The target is aspartate kinase from Bacillota.

Target sequence: MEKMLFSGVQSNSEVALIAIKGIKNQPGIAAKVFGAIAEEKINVELILQSIGRGENKDISFVVAQDEADHAVETLKKAFDEADYEDIISDKEVGIVSIVGAGMMSNSGAASKMFEALYNRGINIHLIYTSEIKITVLIKESRVERAVEALKEQFQE

Starting minibinder: GKLGMELSSKSPELTEKVKEIYEEYKDLDVPKEERAFYLVIIYLKILAEAFKLGVKEYAAAVWFDD

Predicted complex (target, then binder):
């Protein structure tokens, strides 16, 4: 058993989730999407691609909240409306992380985090894991409550 | 509701396991009141597979559409 060392709870509410939905699934489509975004010098995080969509693909990513409109307009310029079903921008989200050494080496930490959030009625939109932290994307209006719940769960 | 799932991972093995999880749950008609519970279960199943495979960095999004 590897020992987990809890260091704190972090949050950031100045993010947005951007998605291009129903784009034709072909070789290089992700590169085309992120090539367009990079040409506009928009920093992106947490790039995800859909599972099980067959001929169509959804691509999602996180940007700074103040770049959300720029990202949407960039995608609309790069792709005809006939090439996708929808472009979604959600500025009412935030990220909350628990930080600690060996976070992915201790399976109980994630279970405790998700239980604490579930018990407070906080829906998890996305998770991101690394060796040192477990991050969730949730509604912005829930961020303060999530931070409190996680501090209670992990800090005593 | 219809299950949606997205993944970011450099592990083909984790990707394949996540596809298996998607196939397991995709046709399940989950009542609105139970969706949060099932999302936690699915997130934990993905985490368990990542742990077994030694995959320490990945992102996943899971949801139910109406």
């Amino acid at each position: 058993m590897e020992k987990m060392l809890f260091s704190g709870v972090q949050s950031n509410s100045e993010v947005a989730l951007i998605a291009i939905k129903g784009i034709k699934n072909q070789p290089g489509i992700a590169a085309k999407v992120f090539g367009a975004i990079a040409e506009e010098k928009i920093n992106v995080e947490l790039i995800l691609q859909s599972i099980g969509r067959g001929e169509n693909k959804d691509i999602s990513f996180v940007v700074a909240q103040d770049e959300a409109d720029h990202a949407v307009e960039t995608l609309k310029k790069a792709f005809d409306e006939a090439d996708y079903e929808d472009i979604i921008s959600d500025k009412e989200v935030g990220i909350v992380s628990i930080v600690g050494a060996g976070m992915m080496s201790n399976s109980g930490a994630a279970s405790k985090m998700f239980e604490a959030l579930y018990n407070r009625g906080i829906n998890i939109h996305l998770i991101y894991t690394s060796e040192i932290k477990i991050t969730v994307l949730i509604k912005e209006s829930r961020v303060e409550r999530a931070v409190e719940a996680l501090k209670e769960q992990f800090q005593e | 509701g219809k299950l949606g799932m997205e993944l970011s991972s450099k592990s083909p093995e984790l990707t394949e396991k996540v596809k298996e999880i998607y196939e397991e749950y995709k046709d399940l008609d989950v009542p609105k009141e139970e969706r949060a519970f099932y999302l936690v279960i699915i997130y934990l199943k993905i985490l368990a597979e990542a742990f077994k495979l030694g995959v320490k960095e990945y992102a996943a999004a899971v949801w139910f559409d109406d």

Every structure and binding outcome here comes from prediction, not measurement.

The first mutant carries W63E, in the binder's second strand, where the tryptophan only grazes target K21. Predicted affinity is essentially unaltered, so the starting design stays. The glutamate also just brushes K21, which suggests that this contact is too marginal for an opposite charge to help.

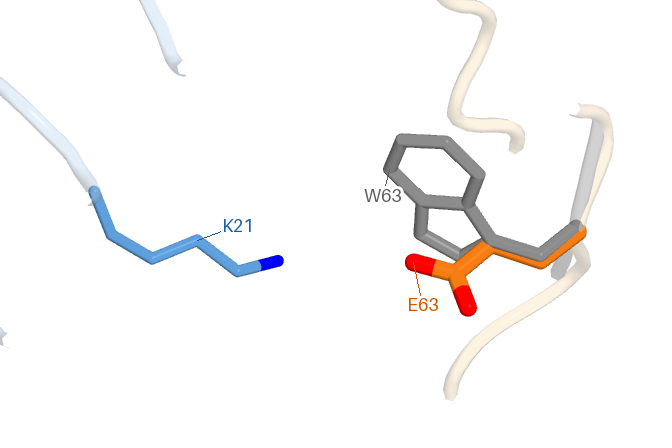
W63E beside target K21, with the old side chain gray, the new one orange and target residues blue. In every panel, a dashed line is a polar contact in that particular model; the discussion ignores those that don't recur across predictions.

L44M changes a leucine in the binder's second helix that rests against target S111 and F114. The variant is predicted to bind about as well, and is not kept. Methionine meets the same residues, so one hydrophobic side chain seems to stand in for the other.

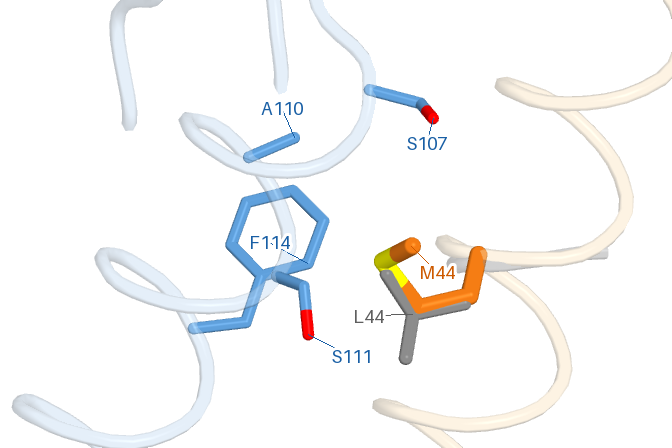
L44M with target S107, A110, S111 and F114.

L44N puts a polar amide in place of that same leucine. Against the starting design, predicted binding comes out better, making this the best design so far. Asparagine gives up the packing against target F114 but hydrogen-bonds to S111, whose hydroxyl may be better served by a polar partner than by leucine or methionine.

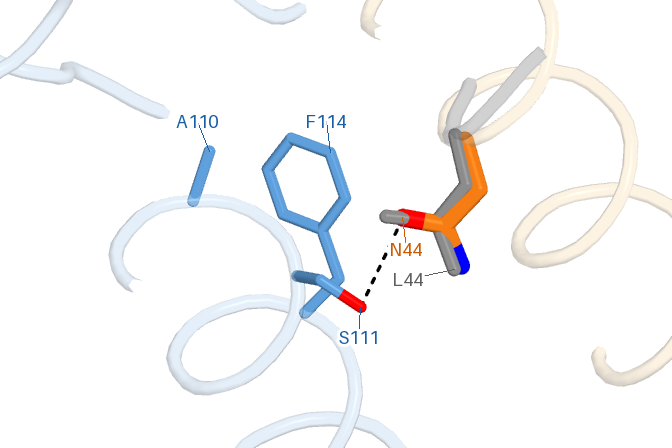
L44N with target A110, S111 and F114.

One helical turn along, L47D replaces a leucine lying against target A110. With it in place, modelled binding is far weaker than for the best design so far, and the leucine stays. No reliable bound arrangement emerges, plausibly because burying a charge against a nonpolar surface is costly.

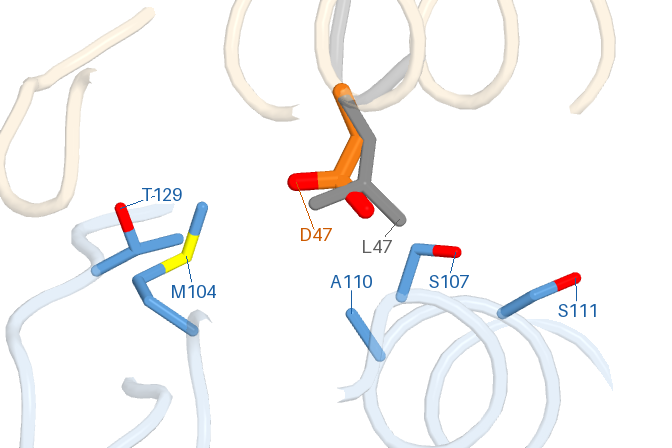
L47D laid onto the earlier design's pose, near target M104, A110 and S111.

A61Q lengthens a second-strand alanine that touches target L126. The mutation appears inconsequential for predicted binding and is left out. Glutamine keeps the L126 contact, so there seems to be room for a flexible side chain. A salt bridge also forms between binder E6 and target K21, without evident benefit.

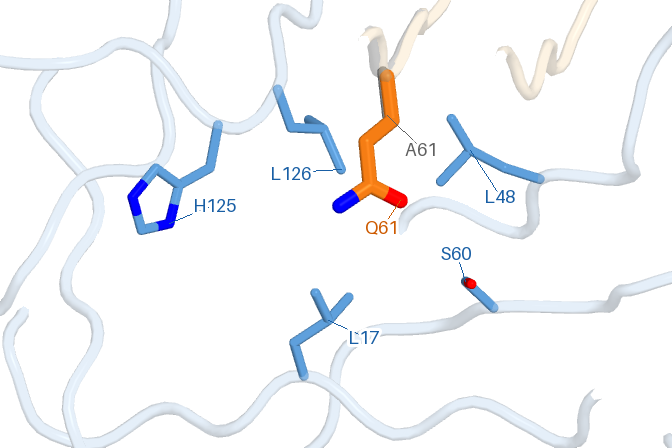
A61Q with target L17, L48, H125 and L126.

E57M alters a binder loop glutamate that both leans on target Y128 and hydrogen-bonds to it. Predicted affinity is severely compromised, so the glutamate remains. The mutant cannot be placed on the target with confidence. Methionine has a similar reach but no carboxylate, which suggests that the polar interaction matters.

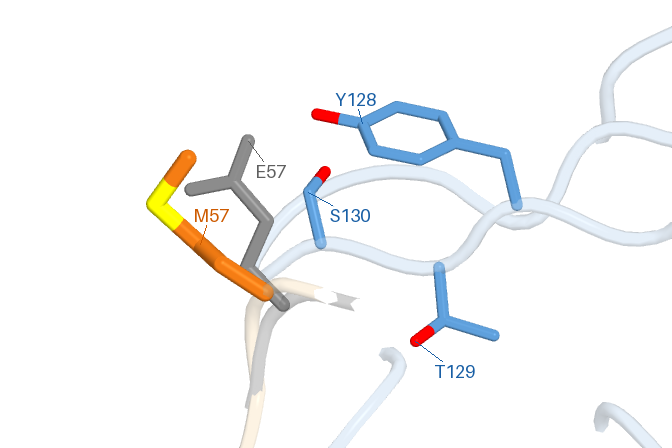
E57M superimposed on the earlier design's pose, beside target Y128, T129 and S130.

E6L falls in the binder's first strand, where the glutamate lies along target L48, Q49 and S50, hydrogen-bonds to S60 and sits near the like-charged D58. The variant is predicted to bind far worse and is dropped. Its position on the target is uncertain, but losing the hydrogen bond probably outweighs any relief from charge repulsion.

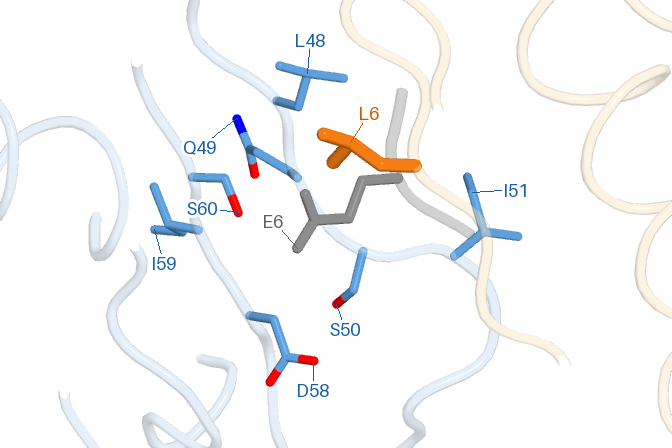
E6L laid onto the earlier design's pose, among target L48, Q49, S50, D58 and S60.

F37L shrinks a second-helix residue that rests against target Y118. Compared with the best design so far, computed binding is better, and F37L is carried forward with L44N. Leucine still touches Y118, and no new contact explains the gain. A smaller, aliphatic side chain may simply fit more comfortably beside the ring.

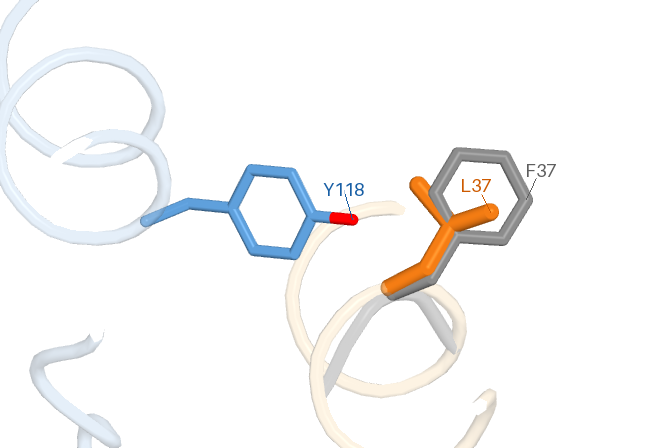
F37L beside target Y118.

A59H introduces a ring at a second-strand alanine tucked against target L48 and Y128. With this mutation, binding is expected to be much weaker, and the alanine is retained. Histidine touches target S130 instead, the binder shifts, and binder E6 loses its hydrogen bond to target S60. The original space is probably too tight for the ring.

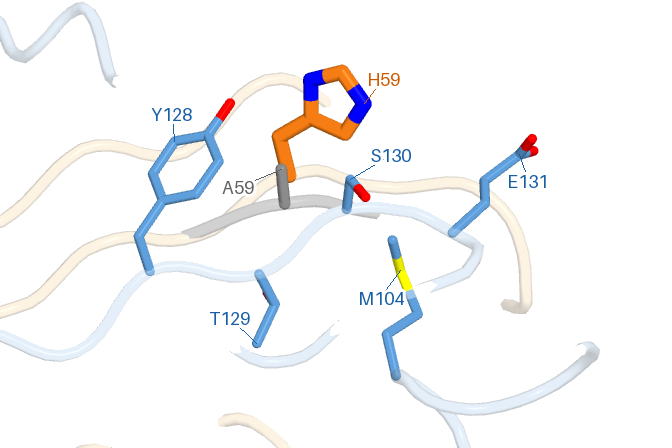
A59H near target Y128, T129 and S130, with the old binder laid onto the new pose.

V62M changes a second-strand valine that only skims target I124 and H125. It appears neutral for predicted binding and is not adopted. M62 makes a backbone hydrogen bond with the backbone of target H125, but such a bond needs no particular side chain, and methionine seems to add little.

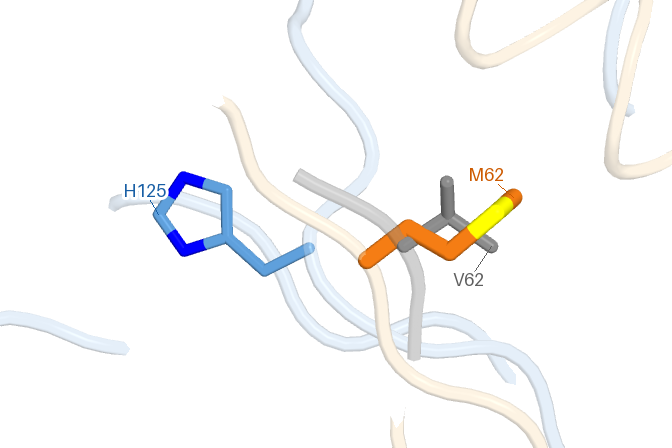
V62M beside target H125.

L37I swaps the binder's new leucine, which contacts target Y118, for its isomer. Computed affinity is about the same, so leucine stays. Isoleucine also lies against Y118, suggesting that a medium-sized aliphatic side chain serves here with either branching pattern.

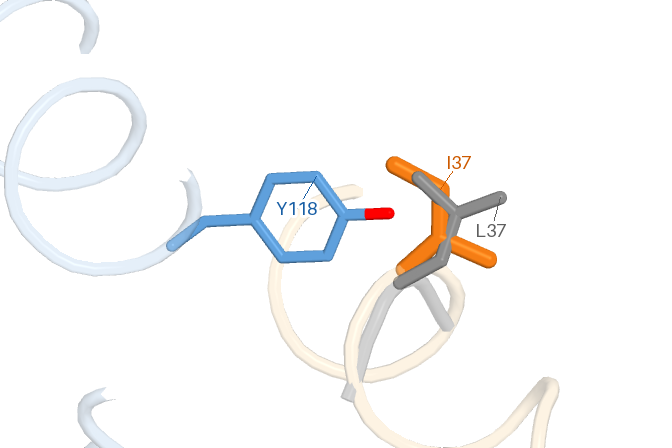
L37I beside target Y118.

Y58N replaces a second-strand tyrosine that sits against target T129 and pairs with it backbone to backbone. The variant is predicted to bind much more weakly and is set aside. No dependable complex emerges. Asparagine is smaller and less inclined to form strands, so it may undermine both the packing and the pairing.

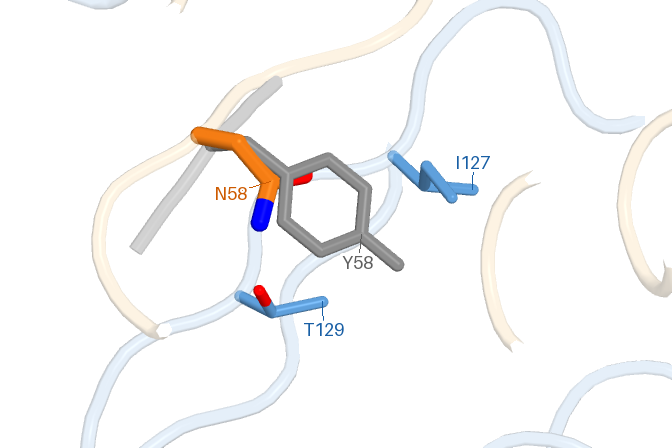
Y58N superimposed on the earlier design's pose, beside target I127 and T129.

A61W puts the largest side chain in place of the binder alanine next to target L126. Against the best design so far, modelled binding comes out far worse, and A61 remains. Tryptophan reaches target L17, L48 and H125 as well as L126, while binder K19 loses touch with target I51. Since glutamine is tolerated here, the rigid bulk may be disturbing the wider fit despite the added contacts.

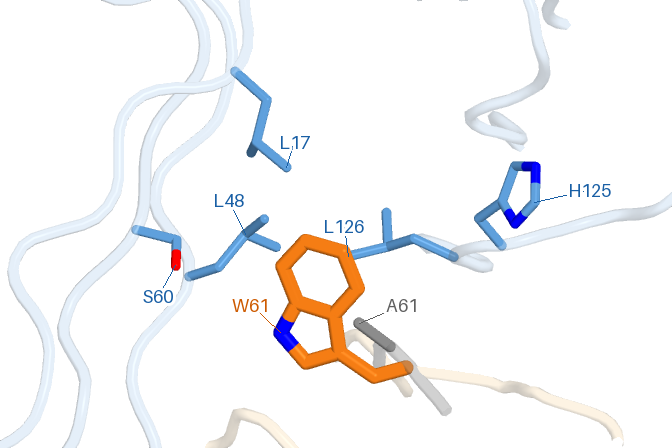
A61W among target L17, L48, H125 and L126.

L39K places a charge in the second helix, where the leucine hardly reaches target I124. With L39K in place, predicted binding is stronger than for the best design so far, and it joins F37L+L44N. Lysine lies against target N123 and hydrogen-bonds to it. Its length and polar tip likely turn a nearly idle position into a useful one.

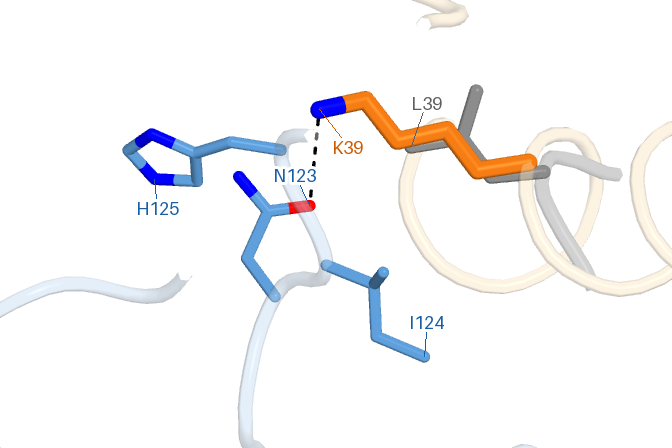
L39K with target N123, I124 and H125.

V40A trims the neighboring binder valine, which presses against target Y118. The mutation appears detrimental to predicted binding and is discarded. Alanine makes no lasting contact with the target, presumably because it is too short to reach the ring.

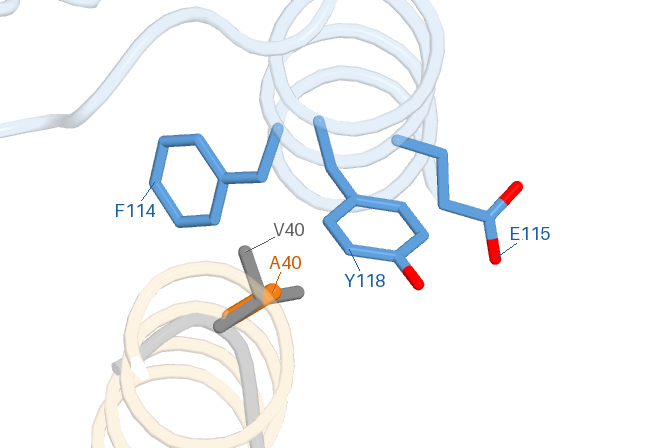
V40A with target F114, E115 and Y118.

Y58L puts an aliphatic side chain in place of the binder tyrosine paired with target T129. Predicted affinity falls sharply, so the tyrosine is kept. The binder adopts a different pose, with the backbone of L58 bonding to that of target Q49. As neither leucine nor asparagine substitutes, tyrosine's aromatic side chain may help hold this strand in place.

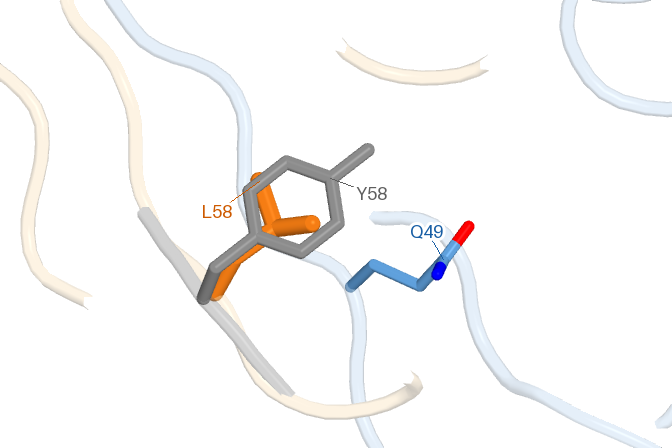
Y58L beside target Q49, with the old binder laid onto the new pose.

F51A removes a second-helix ring that contacts target S107. The variant is predicted to bind about as well, and is not carried forward. Alanine scarcely reaches S107, which implies that the ring's contact with this small polar residue contributes little.

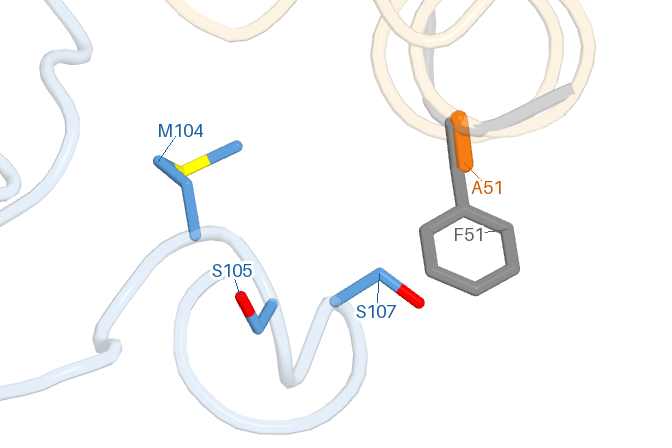
F51A with target M104, S105 and S107.

The best design overall is F37L+L39K+N44, with that asparagine supplied by L44N. It is predicted to bind far better than the start, and its interface is modelled with confidence.

Final sequence: GKLGMELSSKSPELTEKVKEIYEEYKDLDVPKEERALYKVIIYNKILAEAFKLGVKEYAAAVWFDD

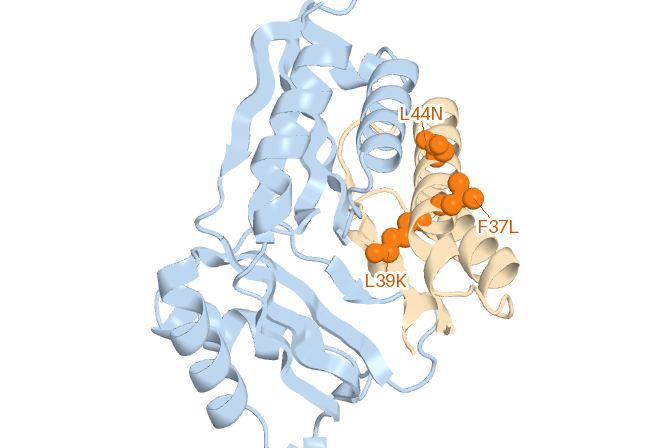
The final complex, with the target pale blue, the binder pale orange and the side chains changed by F37L+L39K+L44N as orange spheres.

The predictions favor a binder that pairs a strand with each of two stretches of target backbone: binder M5 and L7 with target I51 and Q49, and binder Y58 and A60 with target T129 and I127. Around these pairings, they favor glutamates at binder positions 6 and 57, hydrogen-bonding to target S60 and Y128, along with tyrosine at binder position 58 and a small residue at 59.

On the binder's second helix, the preferred chemistry follows the surface opposite. Leucine or isoleucine at 37 and valine at 40 suit target Y118, and leucine at 47 suits target A110. Lysine at 39 and asparagine at 44 supply hydrogen bonds to target N123 and S111. Binder Y43 nestles against target F114, I124 and I127, though no mutant tests its importance.

Binder positions 51, 62 and 63 tolerate the changes tried, as does 61 with glutamine, but offer no predicted gain. The changes to avoid are hydrophobic replacements for the two glutamates, a negative charge at 47, bulky rings at 59 or 61, a shorter side chain at 40 and loss of the tyrosine at 58.